Q: What is the starting design, and how does it sit? The binder is an antibody Fv, and the target is an immunity protein 40 domain-containing protein from Pseudomonas.

Target: MVIFWSEEIDAILDAGDSLESSGVRNWALTPVQAIDAIVRLSDAGVAILGGDVYVLGLGHVEQDYNSWFCNKDNFESEADFVVRSALEAREYVECYGVSNDGVFFALVPRA

Starting Fv: VH: EVQLQQFGAELVKPGASVKISCKASGYTFTNYFMDWVKQSHGKSLEWIGDIFPEAGFAVYNQKFKGKATLTVDKSSSTAYMELRSLTSEDTAIYYCARKQNMALDHWGQGTSVTVSS VL: DIVMTQSPSSLSVSAGEKVTMSCKSSQSLLHEPINKDLLAWYQQKPGQPPKLLISGASIRASGVPDRFTGSGSGTDFTLTISSVQAEDLAVYYCQNPRVGLATFGAGTKLELK

Predicted starting complex, target first:
Amino acid sequence: MVIFWSEEIDAILDAGDSLESSGVRNWALTPVQAIDAIVRLSDAGVAILGGDVYVLGLGHVEQDYNSWFCNKDNFESEADFVVRSALEAREYVECYGVSNDGVFFALVPRA
Amino acid sequence: EVQLQQFGAELVKPGASVKISCKASGYTFTNYFMDWVKQSHGKSLEWIGDIFPEAGFAVYNQKFKGKATLTVDKSSSTAYMELRSLTSEDTAIYYCARKQNMALDHWGQGTSVTVSS
Amino acid sequence: DIVMTQSPSSLSVSAGEKVTMSCKSSQSLLHEPINKDLLAWYQQKPGQPPKLLISGASIRASGVPDRFTGSGSGTDFTLTISSVQAEDLAVYYCQNPRVGLATFGAGTKLELK
């Protein structure tokens, strides 16, 4: 299996459906899977730079044109950025609704 | 039907701890955040924190770090809050509430905690 | 912290009258990436837990009558009851639900004359 980010990060994110067939080296996570992955990335000390939203199409997930970015501030420690980026990612997912079964997220970890 | 069951009243001494429960039914417990809210003397509401039951991970209002501990038991669909080192300022009603779409859409009936000397 | 300021602290009106109450946040509640105002309104009747009325500043929760309307954006929000009924006697709270930073207003008490 090709590594997309790292062994540790891929082991967290592969709970979702692979996007390789769409030419994307990432996974589409349900809202619940995304929240769980955000927690596990944060526990591993991995910041989240943003993500992309996918929706169900005809038999497969398609990009929804929505995304978010979270950049480290100059005066922010790495540890503070990990925490802040996780909370921002969590809020983005929660704004779509954690029980929403029509939406998926591809997280962009700071690898 | 979504229900959050809390039990009525706890009378406790200063310095003690109390652990209150919130039993969820009528939905998939692990798919929603559970929030805890304090209400003193029927006055304004204070957000204590939330927990995601699938991961068991809690986020706290800074004011309540060191005071409150949130946990879950997934097998019984029950959320818990422990309050430690109780003082008279902790006398309040404590609610659990399910979070959906950035709002608390279902609330327990509350547990009244009274701290008396 | 985000401070939520509600006004007035109490209102006394006759049944059938229109009621408007204000909630102001010390910081914008607009979630810019999704372009959505993150504000909720709750109703609390005596001896009961709060009940969700409005989410996303303007979206009525299931089972909430059409006479309840949420409006506003950014830092200034309004709850309107178009024709007050006896069962609307309650305290109304607004809430900033932002992750890790959730805060409630002090409430507006609605009384009937």

A: All structures and outcomes here are computed, with nothing measured. Numbering is sequential along each chain; H: and L: mark the heavy and light chains, and target residues have no prefix.

The antibody straddles the target helix bearing R90 and E91, which form salt bridges with H:D50 and L:R98. CDR-L1 covers Y92, C95 and Y96, while CDR-H2 lies against V32, I35 and V39.

Q: Would H:F33V with H:V59A and L:I34L be considered affinity-maturing?

A: No, predicted affinity erodes. H:V33 gives up the ring's packing against I35 and V98, and H:A59 no longer reaches L87. L:L34 keeps isoleucine's partners. The lost nonpolar contact may explain the drop.

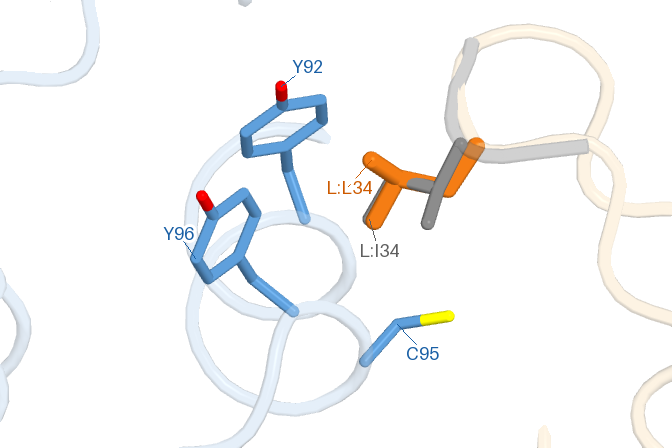
L:I34L beside Y92, C95 and Y96, with the old side chain gray, the new one orange and target residues blue. In every panel, a dashed line is a polar contact in that particular model; some don't hold up in repeat predictions, and the text doesn't count them.

Q: Does L:I34T improve binding?

A: Yes, in the prediction, and it becomes the running best. Threonine still rests against Y92 and C95 but leaves Y96. No new contact explains the gain; this CDR-L1 site may simply suit a smaller, less greasy residue.

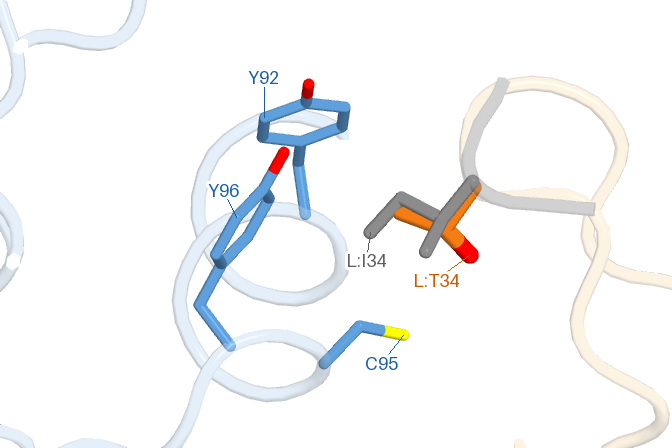
L:I34T with Y92, C95 and Y96.

Q: Can I order H:T30I, H:Q100S and L:R98H together without worrying about losing binding?

A: No, binding is expected to drop. L:H98 hydrogen-bonds to E91 where arginine made a salt bridge, plausibly a poorer match for the carboxylate. H:S100 loses a faint contact with S99, and H:I30, like threonine, only grazes V32.

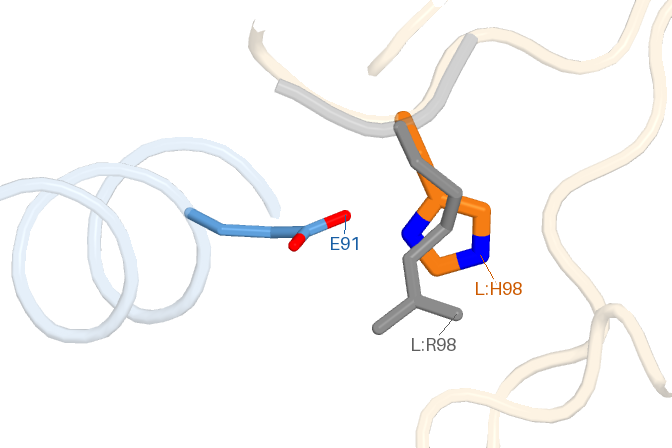
L:R98H beside E91.

Q: True or false: relative to the running best, H:F33Y with L:L38V and L:V99A would favor binding.

A: False; predicted binding falls sharply. H:Y33 adds a hydrogen bond to R90 but loses V98. L:V38 retreats from C95, and L:A99 stops packing against L87 and E91, though its backbone bond to E91 survives. Thinner packing along the helix may outweigh the new bond.

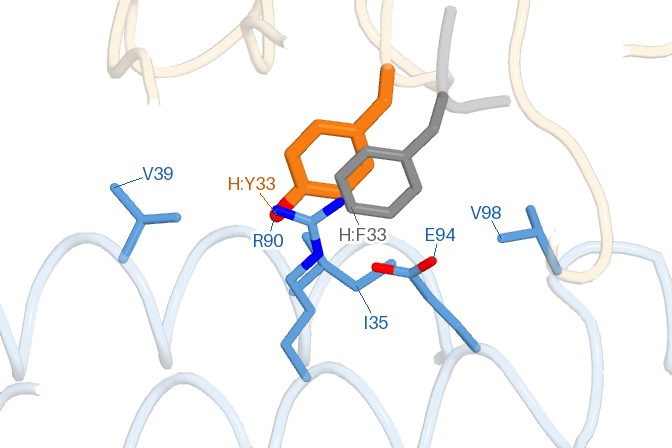
H:F33Y among I35, R90, E94 and V98.

Q: Would H:E54L, H:Q100E and L:T34A together mature affinity?

A: Yes, modelled affinity rises, and all three carry forward. In CDR-H3, H:E100 packs against G97 and hydrogen-bonds to the V98 and S99 backbone and the S99 side chain, which glutamine merely brushed. A carboxylate suits such a cluster of donors. H:L54 trades V32 for D36, removing a negative charge near that acid, and L:A34 keeps Y92 and C95. The credit cannot be divided.

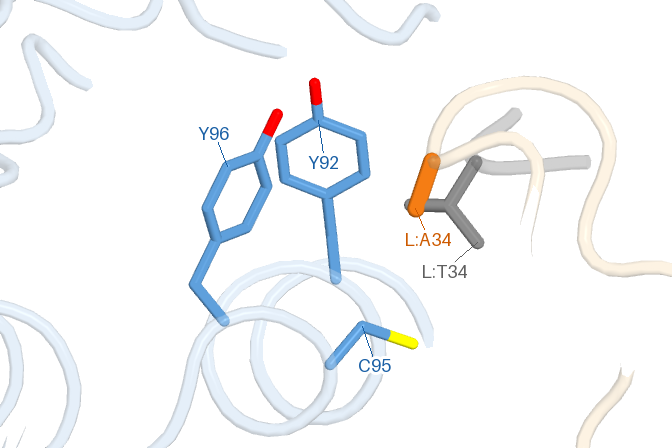
L:T34A with Y92, C95 and Y96.

Q: Does combining H:F33T, H:E100D and L:P33L improve binding?

A: No, predicted binding worsens. H:T33 leaves I35 and hardly reaches R90 or E94. H:D100 keeps the hydrogen bonds but loses G97, while L:L33 exchanges Y92 for F69. Looser packing on the helix is a possible cause.

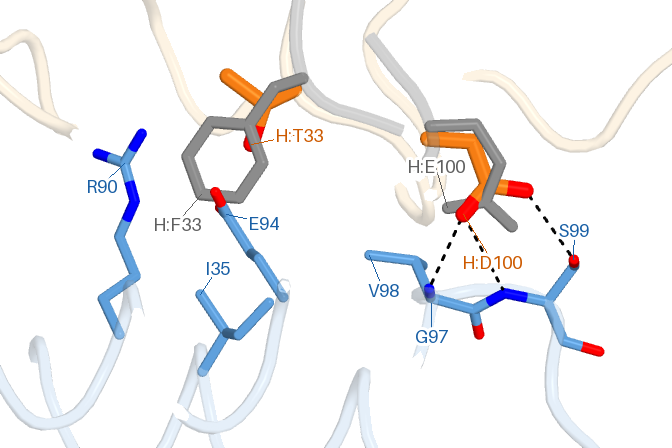
H:E100D and H:F33T with I35, R90, E94 and G97 to S99.

Q: Can I order H:E100Q with H:M102L and L:H31Y without risking binding?

A: No, the model expects a loss. H:Q100 keeps only the bond to the S99 side chain, and H:L102 loses E91. L:Y31 adds bonds to the backbone of E88 and Y92, apparently too little to offset the weaker hold on the target's loop.

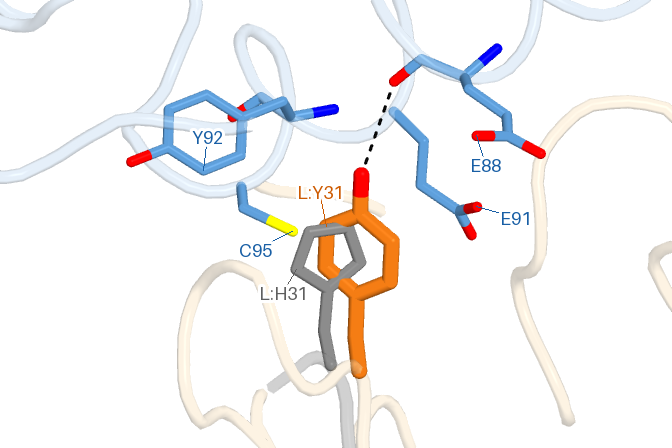
L:H31Y with E88, E91, Y92 and C95.

Q: True or false: H:E100D, H:M102G and L:H31N together would favor binding.

A: False; they are predicted to disfavor it. Glycine removes the methionine's packing against E91, E94 and C95, a likely cost. H:D100 loses G97 and the S99 backbone bond. L:N31 hydrogen-bonds to E91 but leaves Y92.

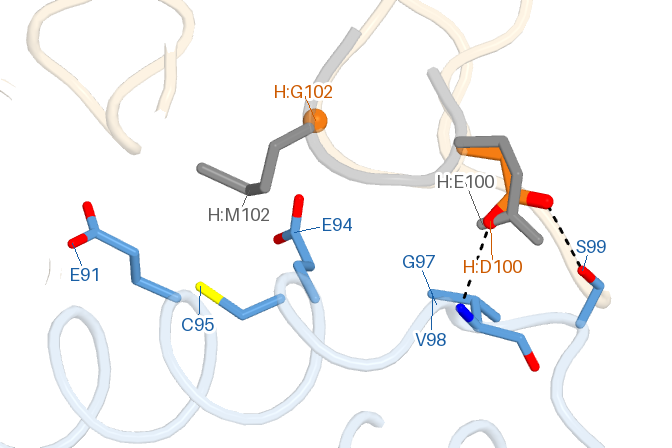
H:E100D and H:M102G with E91, E94, C95 and G97 to S99.

Q: Would L:K36I count as affinity-maturing?

A: No, computed affinity stays about flat, so lysine remains. Isoleucine cannot make lysine's hydrogen bond to the C95 backbone and only skims that residue, suggesting the bond contributes little.

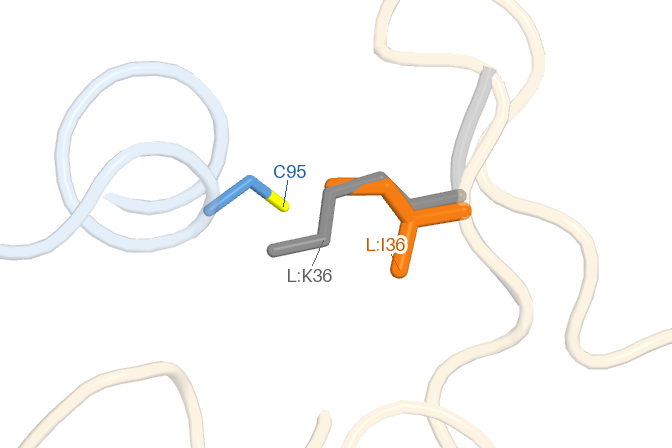
L:K36I beside C95.

Q: Do H:Y32F, H:F33I and H:E100D together improve binding?

A: No, the prediction is roughly neutral. H:F32 lies against V98 and S99 as tyrosine did. H:I33 loses I35 but still packs against R90 and E94, and H:D100 retains bonds to V98 and S99. Preserving the basic chemistry may suffice here.

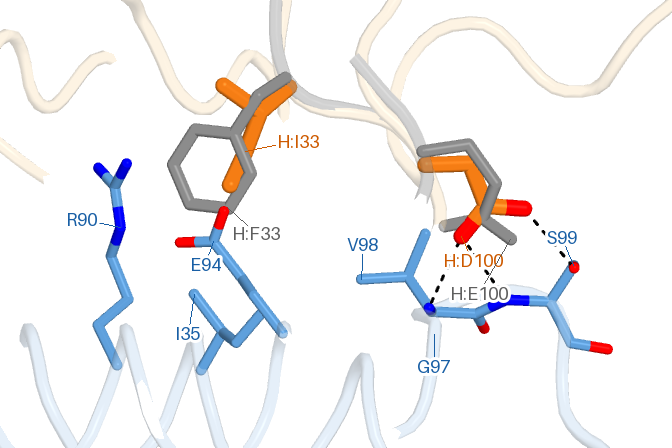
H:E100D and H:F33I with I35, R90, E94 and G97 to S99.

Q: Can I safely order H:F57H with L:H31N and L:I59T?

A: Yes, predicted binding improves, making this the running best. L:N31 replaces histidine's packing against E91 and Y92 with a hydrogen bond to E91, and keeps C95. H:H57 stays on V39, and position L:59 makes no stable contact either way. The H:K99 salt bridge to E94 disappears. The amide suits an acidic neighbor, but it also appeared in a losing variant, so its own share is uncertain.

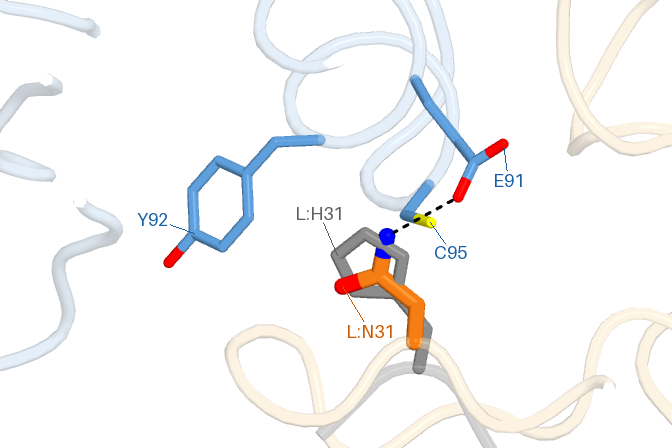
L:H31N with E91, Y92 and C95.

Q: True or false: H:D50T, L:P33G and L:A34M together would favor binding.

A: False; the prediction is far worse, and the binder cannot be placed reliably, so its new contacts are unknown. The edits remove the charge paired with R90, remove the proline against W68 and Y92, and add bulk at L:34. Any could contribute.

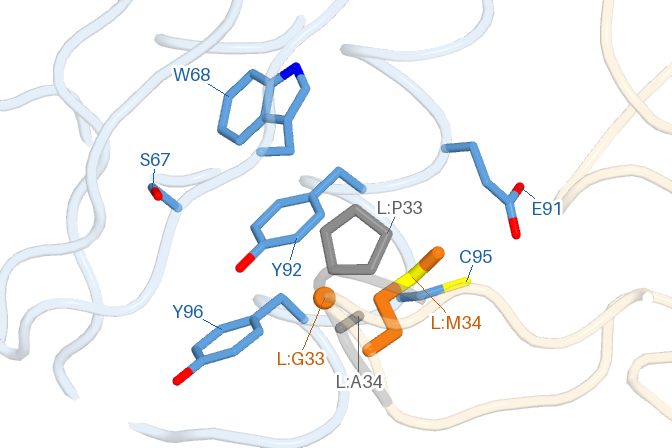
L:A34M and L:P33G with W68, Y92, C95 and Y96.

Q: Would L:V99T be an affinity-maturing change?

A: No, predicted affinity hardly moves, and valine stays. Threonine has a similar shape, keeps L87, R90 and E91, and adds a hydrogen bond to E94. That bond may only repay the cost of taking a hydroxyl out of water.

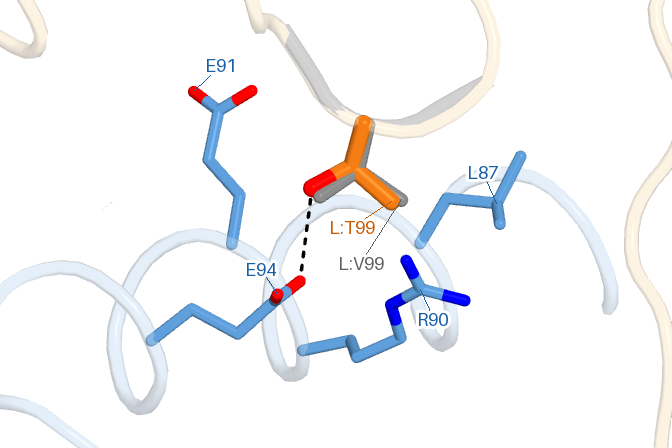
L:V99T with L87, R90, E91 and E94.

Q: Does H:F52L with L:A34L and L:V99T improve binding?

A: No, modelled binding is much worse. H:L52 keeps I35 but loses the ring's contacts with V32 and D36, while L:L34 reaches Y96 again. L:T99 behaves as before and was neutral alone, so suspicion falls on the lost aromatic, the bulk at L:34, or both.

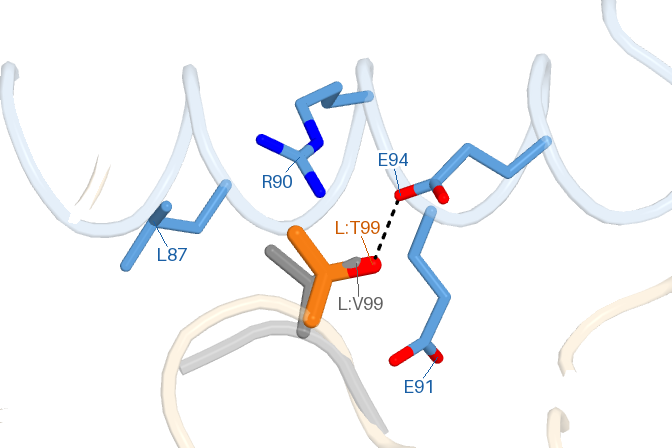
L:V99T in this variant, with L87, R90, E91 and E94.

Q: Can I order H:F33I, H:A55S and L:D37Q without losing binding?

A: Yes, binding is expected to hold steady, leaving the running best unchanged. H:I33 again keeps R90 and E94 without I35, H:S55 loosens the contact with V39, and L:37 stays off the target. The H:K99 salt bridge returns without evident benefit.

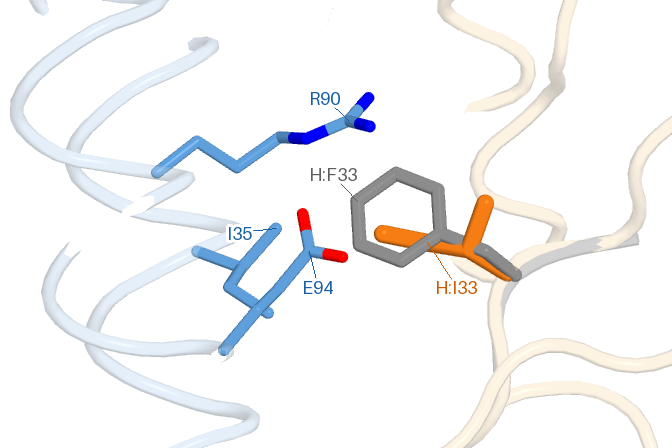
H:F33I with I35, R90 and E94.

Q: True or false: H:N31G, H:E100R and L:V99I together would favor binding.

A: False; predicted binding drops steeply. H:R100 loses all of glutamate's hydrogen bonds, as might be expected when a donor replaces an acceptor. L:I99 loses L87 and the backbone bond to E91, and H:G31 barely meets V32.

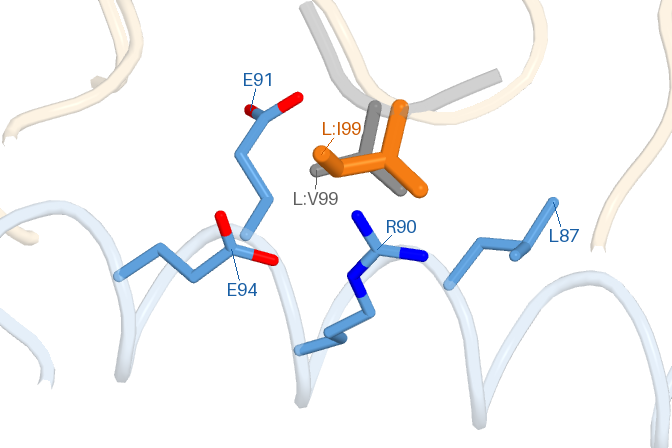
L:V99I with L87, R90, E91 and E94.

Q: Which design is best overall?

A: The one carrying H:E54L, H:F57H, H:Q100E, L:H31N, L:I34A and L:I59T. Its predicted binding is far better than the start's, with a confidently modelled interface.

Final Fv: VH: EVQLQQFGAELVKPGASVKISCKASGYTFTNYFMDWVKQSHGKSLEWIGDIFPLAGHAVYNQKFKGKATLTVDKSSSTAYMELRSLTSEDTAIYYCARKENMALDHWGQGTSVTVSS VL: DIVMTQSPSSLSVSAGEKVTMSCKSSQSLLNEPANKDLLAWYQQKPGQPPKLLISGASTRASGVPDRFTGSGSGTDFTLTISSVQAEDLAVYYCQNPRVGLATFGAGTKLELK

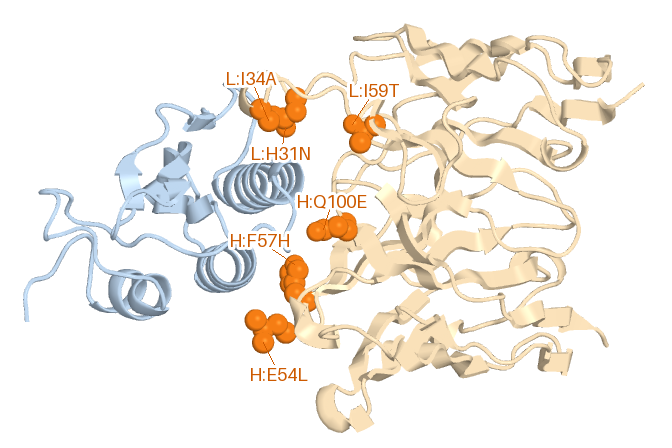
The final complex, with the target pale blue, the binder pale orange and changed side chains as orange spheres.

Q: What does this target want from a binder?

A: The predictions favor complementary charges on the central helix, H:D50 for R90 and L:R98 for E91, and an acid at H:100, preferably glutamate, for the V98 and S99 loop. Around these they favor close packing: phenylalanine or isoleucine at H:33, phenylalanine at H:52, methionine at H:102, and valine or threonine at L:99. In CDR-L1 they favor a small residue at L:34 against Y92 and C95, alongside proline at L:33 and asparagine at L:31.

They discourage bulk at L:34, arginine at H:100 and stripping away side chains that cover the helices. An extra hydrogen bond alone need not help. Most edits came in groups, so these preferences are largely inferences, and real binding remains unknown.